Q: The target is a tail assembly chaperone, with this sequence: MDLNNLKPTRAEEGAVMEVLHPDTEEVIEGMTVTLLGQDSSVFKNLKRRKQNAMLTRMSKGKKAVSMDADTLERDALDEVVALTVDWKGFELDGKKLPFNDENARMVYSEYEWLMQQAQEFVANRSNFF

The starting design is a 63-residue minibinder: SRELLRRAIEYYFETKEAYERRKRSGGGVSRSVLRQMESMMETLLDFIEFFKAEEEAEAAAAQ

Co-folded model of the target and the binder:
């Protein structure tokens, strides 16, 4: 086995997630999302920025985090959108839905089951080997 | 500083209580929200360890 095949290089390049039907959990043929992993520079930079923001707020005597559900959901959405770099096989109203940040934000907002699949995919490092 | 350590501990337990309450409620629980709260708790534990080490080093230097 070549040791280069044992590195999580897909974390930075992106790994392809096959979208599962939210009820049957069967693969929806031709529908995929490409995601960055936890070992990517994008993920590491997001984590560092969050840590720095928390520390700064604490240093100023402010609460380090918000417990407001809407704010927490927005933060989660921002993160998964930043880690999404492409998709295939998405349509809306019978037309191809092009990949961009605005459309990704809309799709994850409307289809929480898809956002959860993406988040779980990113959390599992084995997906990026 | 001692004040930052105190704040980090306070915020950690406040976050943990809110997290556990949301898990127990069952209704309308967003897994995305819970993951964000877990991330926040992990970061606050890292801050606590950092500030504790700073306090110990300052105490040792004062000896």
């Amino acid at each position: 086995m070549d040791l280069n095949n044992l590195k999580p290089t897909r974390a930075e390049e992106g790994a392809v997630m096959e979208v599962l039907h939210p009820d049957t959990e069967e693969v929806i043929e031709g529908m995929t999302v490409t995601l960055l992993g936890q070992d990517s520079s994008v993920f590491k930079n997001l984590k560092r920025r969050k840590q720095n923001a928390m520390l700064t707020r604490m240093s100023k005597g402010k609460k380090a985090v918000s417990m407001d559900a809407d704010t927490l959901e927005r933060d989660a959405l921002d993160e998964v959108v930043a880690l999404t770099v492409d998709w295939k096989g998405f349509e809306l109203d019978g037309k191809k839905l092009p990949f961009n940040d605005e459309n990704a934000r809309m799709v994850y907002s409307e289809y929480e089951w898809l956002m959860q699949q993406a988040q779980e995919f990113v959390a599992n490092r084995s997906n990026f080997f | 500083s001692r004040e930052l350590l105190r704040r980090a501990i306070e915020y950690y337990f406040e976050t943990k209580e809110a997290y556990e309450r949301r898990k127990r409620s069952g209704g309308g629980v967003s897994r995305s929200v819970l993951r964000q709260m877990e991330s926040m708790m992990e970061t606050l534990l890292d801050f606590i360890e950092f500030f504790k080490a700073e306090e110990e080093a300052e105490a040792a230097a004062a000896q």

Where do they meet?

A: The binder's two helices cover the target's hydrophobic M54, L55 and M58, its loop from G61 to M67, and helical residues around L72 and Q119. All structures and binding outcomes here are computed by a model, with nothing measured experimentally.

Q: Any binding penalty from R7E/V33I/L44Q/F47M?

A: Yes, a predicted penalty. Binder position 7 loses its hydrogen bond to the backbone of target M58, and binder M47 no longer reaches M58. Binder Q44 also puts a polar group against the target's greasy M54.

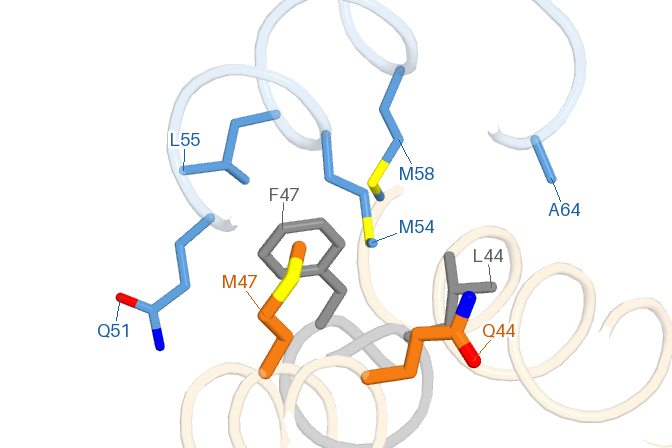
F47M and L44Q near target Q51, M54, L55 and M58, with old side chains gray, new ones orange and target residues blue. Throughout, dashed lines are the polar contacts of just the one model drawn; the text follows the consensus of the predictions, so the two can differ.

Q: Would I regret ordering Y11F/R35I/Q36F/F51W?

A: Probably; predicted binding gets much worse. The binder gives up hydrogen bonds to target K50, K62, E79 and Q119, and a salt bridge to E120. Hydrophobic replacements still touch most of these residues but cannot satisfy their polar groups.

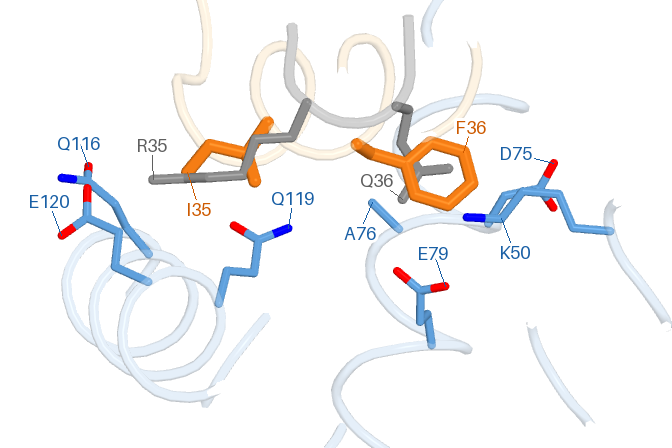
Q36F and R35I near target K50, E79, Q119 and E120.

Q: Is L4I/S30F/S32L/F51M a weaker or stronger partner?

A: Far weaker, the model suggests. It cannot place this binder reliably, so contacts offer no explanation. Previously, binder L4 and F51 lay against target M58, and binder S32 hydrogen-bonded to target Q119.

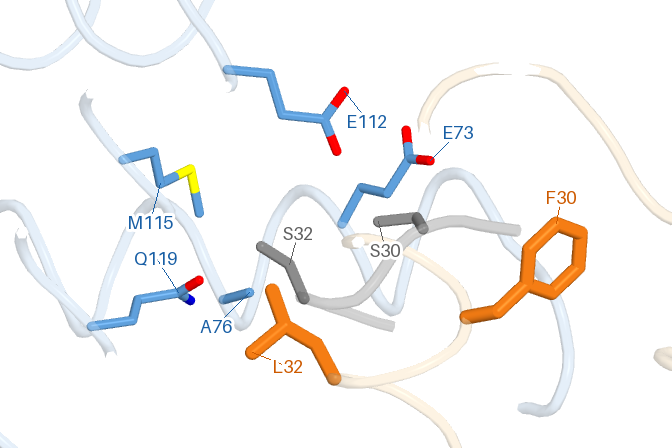
S32L and S30F, laid onto the earlier pose, near target E73, E112 and Q119.

Q: Does R7P/Y11E/M40Q/T43L push affinity up or down?

A: Up, by prediction, so this becomes the running best. Binder E11 hydrogen-bonds to the target backbone at A64 and V65, and binder Q40 at S66. Binder L43 extends threonine's contacts to target K47 and K50. Together these may outweigh the backbone bonds lost with binder R7 and Y11.

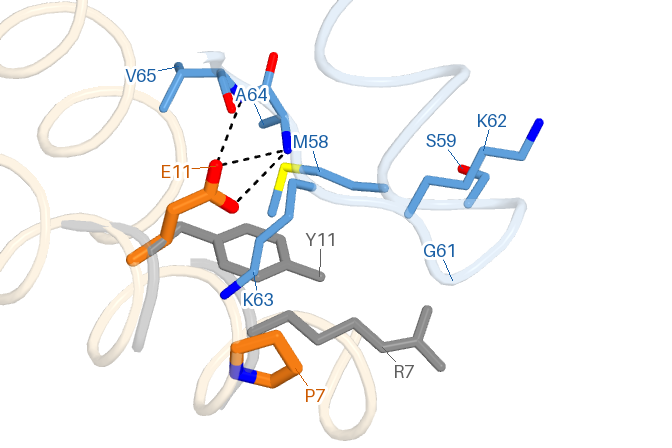
Y11E and R7P beside target M58, K62, A64 and V65.

Q: Does R22H/Q40R/F47L/F51Y raise, lower or preserve binding?

A: It lowers predicted binding sharply. Binder R40 gains a salt bridge to target D75, but the backbone bonds to target S66 and M67 disappear. Binder positions 47 and 51 both lose target M58.

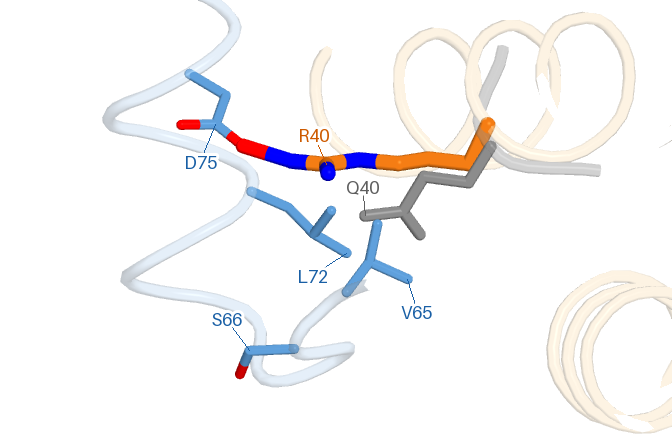
Q40R near target V65, S66, L72 and D75.

Q: Is there a binding cost to S30N/R31Y/Q36I/F51A?

A: A large one is predicted. Binder A51 is too short to cover target L55 and M58. Binder I36 cannot keep glutamine's hydrogen bonds to target K50 and E79, and binder N30 loses serine's bond to target E73.

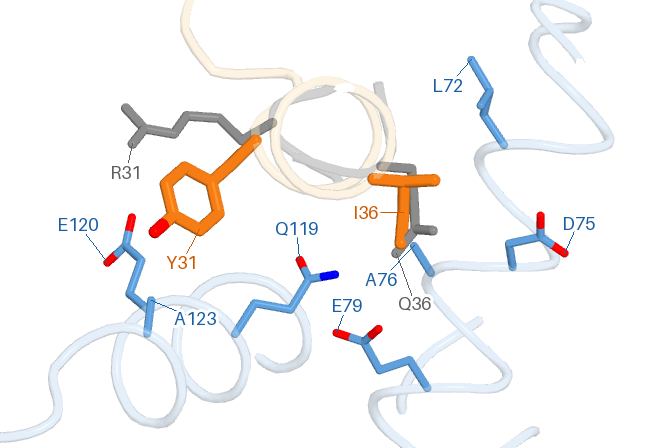
Q36I and R31Y near target D75, A76, Q119 and E120.

Q: Would A8R/E11S/S32N/R35Q be an order to regret?

A: Probably; expected binding is far poorer. No dependable arrangement emerges, leaving the cause open. The mutations replace binder side chains that bonded to the target's loop, Q119 and E120.

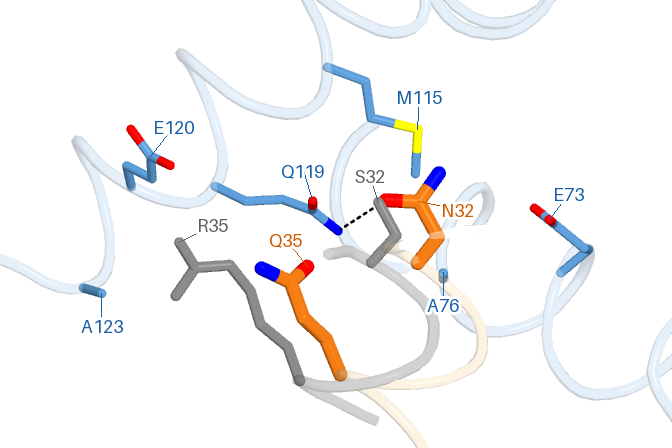
S32N and R35Q near target Q119 and E120.

Q: Does L4F/E11K/A18V/F51V make a weaker or stronger partner?

A: A much weaker one in the prediction, again with no trustworthy placement. Lysine cannot accept backbone hydrogen bonds as binder E11 can, and valine is smaller than binder F51, but neither explanation is isolated.

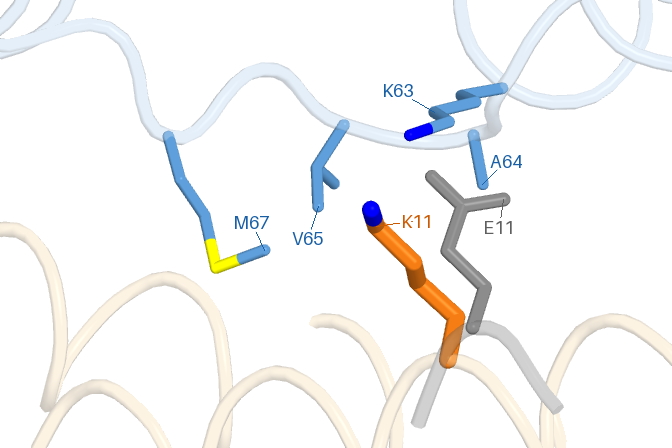
E11K beside target K63, A64 and V65.

Q: Which way does L4I/E11M/R31N/L43D move affinity?

A: Well down, according to the model. Binder M11 touches the target loop without hydrogen-bonding to it. Binder D43 loses leucine's contacts with target K47 and K50, and sets a charge beside the target's nonpolar M54.

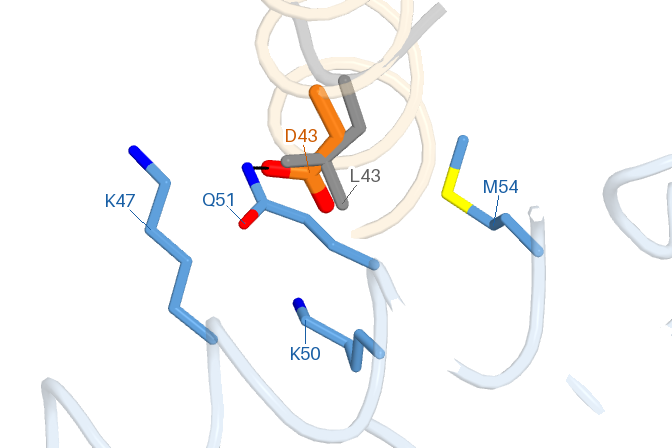
L43D near target K47, K50, Q51 and M54.

Q: Is binding raised, lowered or preserved by E11D/R31Q/L43Q/F47Y?

A: Lowered, as modelled. The shorter binder D11 bonds to target A64 but misses V65, and binder Q43 loses target K47 and K50. Binder Y47 adds a backbone bond to target Q51, apparently too little to compensate.

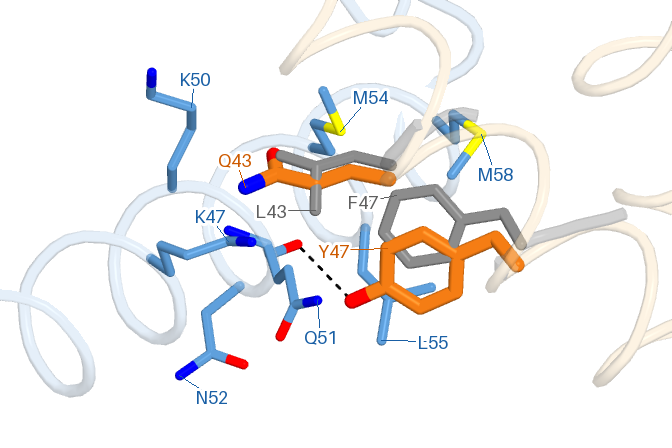
F47Y and L43Q near target Q51, M54, L55 and M58.

Q: Any binding penalty from P7R/R31Q/D46N/F47A?

A: None; it brings a large predicted bonus and becomes the running best. Restored binder R7 bonds to the backbone of target M58 and K62. Binder N46 and the backbone of binder L43 bond to target Q51. Binder A47 makes little contact, but binder F50 now reaches target L55 and binder E42 pairs with target K47. Removing the ring may let the helix settle differently, though no mutation can take sole credit.

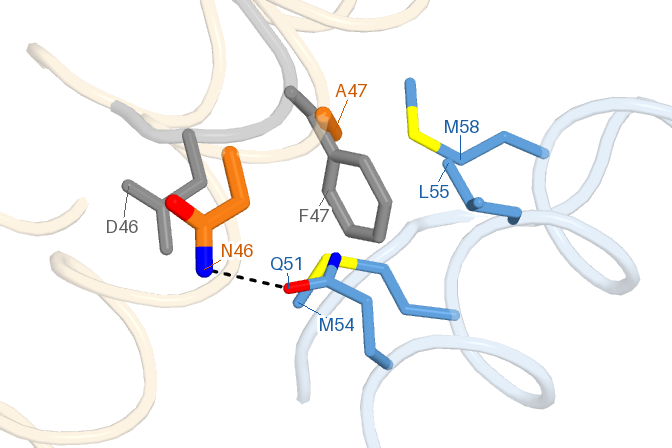
F47A and D46N near target Q51, M54, L55 and M58.

Q: Is A18E/Q36Y/E42D/L43M something I'd regret ordering?

A: Probably; computed binding gets worse. The shorter binder D42 loses the salt bridge to target K47, and binder Q40 lets go of target S66. Binder Y36 gains a bond to target K50 but leaves L72, while binder M43 keeps leucine's contacts.

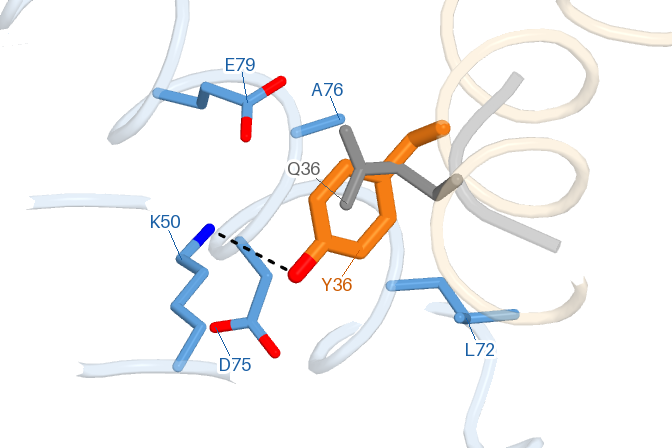
Q36Y near target K50, L72, D75 and E79.

Q: Is A8S/Q40M/L43I/N46S the weaker or stronger partner?

A: Predicted to be far weaker. Binder M40 cannot bond to the backbone of target S66, and binder positions 43 and 46 both lose their bonds to target Q51. Binder F50 also leaves target L55, suggesting the helix sits less well.

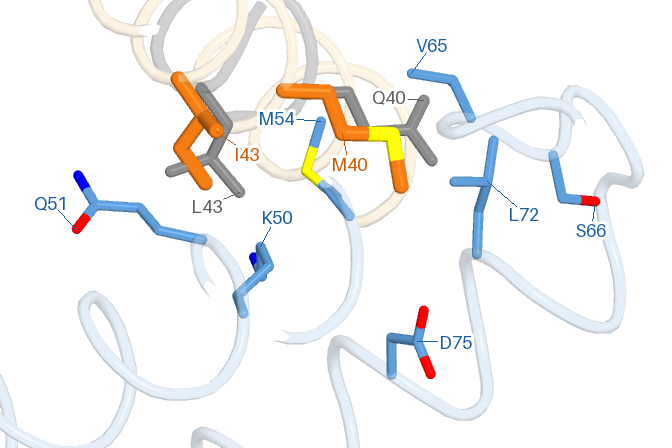
L43I and Q40M near target Q51, M54, V65 and S66.

Q: What's your view on T15V/R22L/S32G/F50L: affinity up or down?

A: Neither, the model suggests, so the running best stays. Hydrogen bonds to target M67 and Q119 go, while binder V15 gains contact with M67 and binder L50 still covers target L55. The lost bonds may be dispensable, or offset.

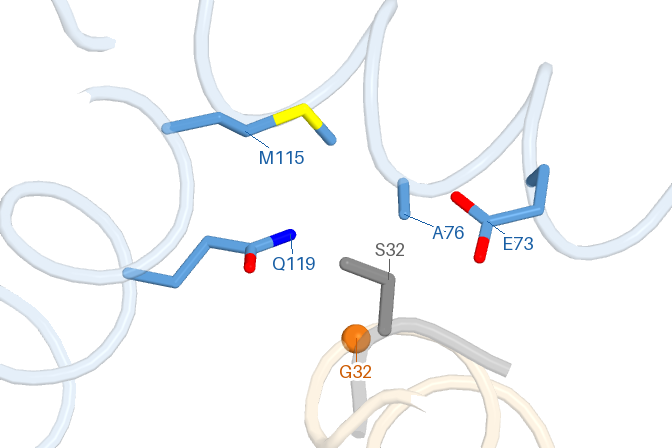
S32G near target A76 and Q119.

Q: Does R7K/E14M/S30K/S32Y raise, lower or preserve binding?

A: It roughly preserves predicted binding and is not carried forward. Binder K30 forms salt bridges with target E73 and E112, and binder Y32 spreads over target A76, M115 and Q119. Binder K7 loses arginine's backbone bonds, so gains and losses may cancel.

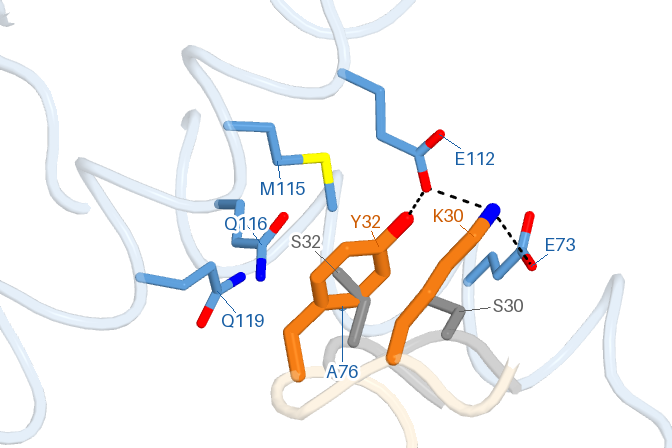
S32Y and S30K near target E73, E112, M115 and Q119.

Q: Does R35G/E42R/L43M/L44D carry a binding penalty?

A: Yes, a heavy predicted one. Salt bridges to target E120 and K47 vanish. Binder D44 puts a charge where leucine nestled against target M54 and V65, which may explain why the backbone bonds to target V65 and S66 also go.

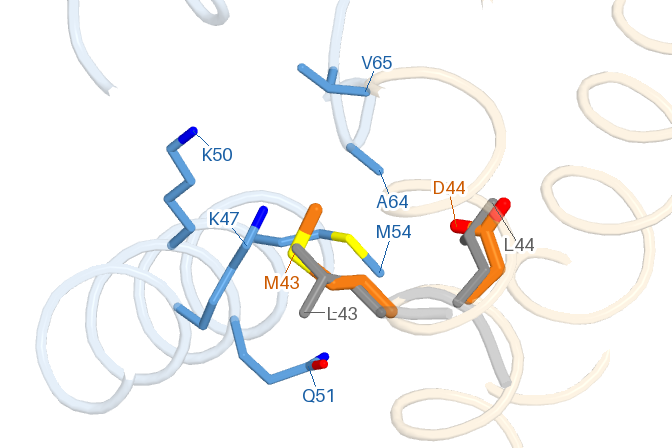
L43M and L44D near target Q51, M54 and V65.

Q: Would I regret A8T/Q36R/E42L/L43K?

A: Probably; predicted binding falls steeply. The binder's position is too uncertain to read contacts from. Binder R36 and K43 would add positive charge near target K50, so repulsion is one possibility.

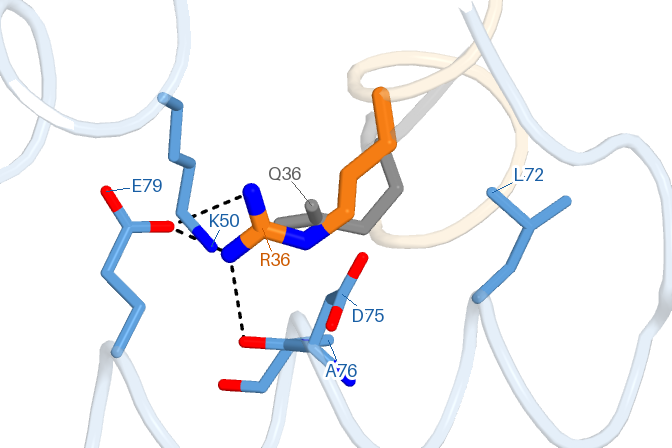
Q36R near target K50, D75 and E79.

Q: Is R7W/E14D/R22Q/E42Y a weaker or stronger partner?

A: Weaker, by prediction. Binder W7 rests against the target loop without arginine's backbone bonds. Binder Q22 loses the bond to target M67, and binder Y42 the salt bridge to target K47.

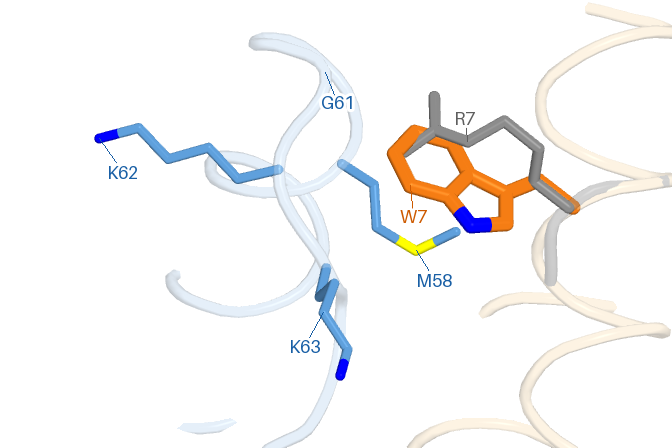
R7W beside target M58, G61 and K62.

Q: Does E11D/R22L/L43Q/F50L push affinity up or down?

A: Down, in the model. Binder D11 again misses target V65, and binder Q43 and N46 lie less closely against target Q51. R22L and F50L appeared earlier in a design with little predicted change, which points toward E11D or L43Q.

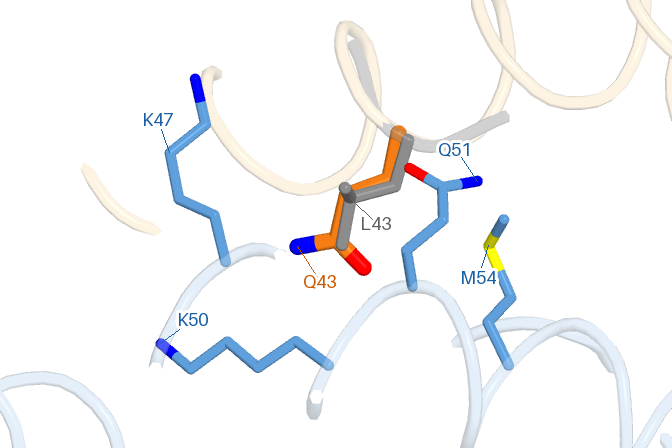
L43Q near target K50, Q51 and M54.

Q: Which design is best overall?

A: The one carrying Y11E/R31Q/M40Q/T43L/D46N/F47A relative to the start. Its interface is modelled with confidence, and it is predicted to bind far better than the starting design: SRELLRRAIEEYFETKEAYERRKRSGGGVSQSVLRQMESQMELLLNAIEFFKAEEEAEAAAAQ

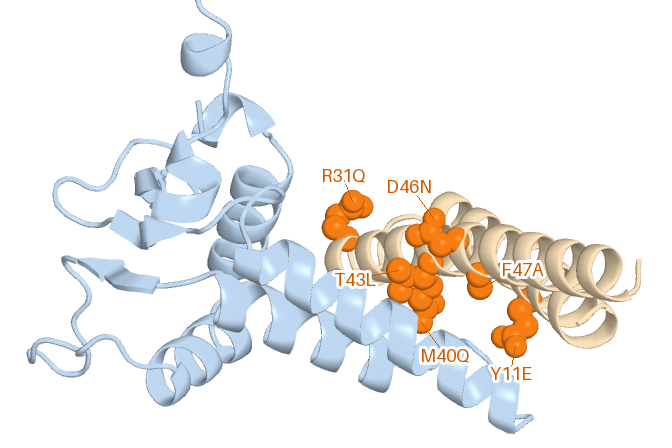
The final complex, with the target pale blue, the binder pale orange and side chains that differ from the start as orange spheres.

Q: What does this target want from a binder?

A: The predictions favor side chains that hydrogen-bond to the target backbone in and beside its loop: binder R7 for M58 and K62, E11 for A64 and V65, and Q40 for S66. They favor hydrophobic binder L43, L44 and F51 over the target's M54, L55, M58 and V65. Nearby, they favor a small binder residue at 47, with binder N46 bonding to target Q51 and binder E42 pairing with target K47. Binder positions 22, 30, 32 and 50 look more tolerant.

They disfavor shortening binder E11, putting polar or charged groups at binder 43 or 44, and replacing binder Q36 or F51. Since mutations always came in groups, each preference remains an inference.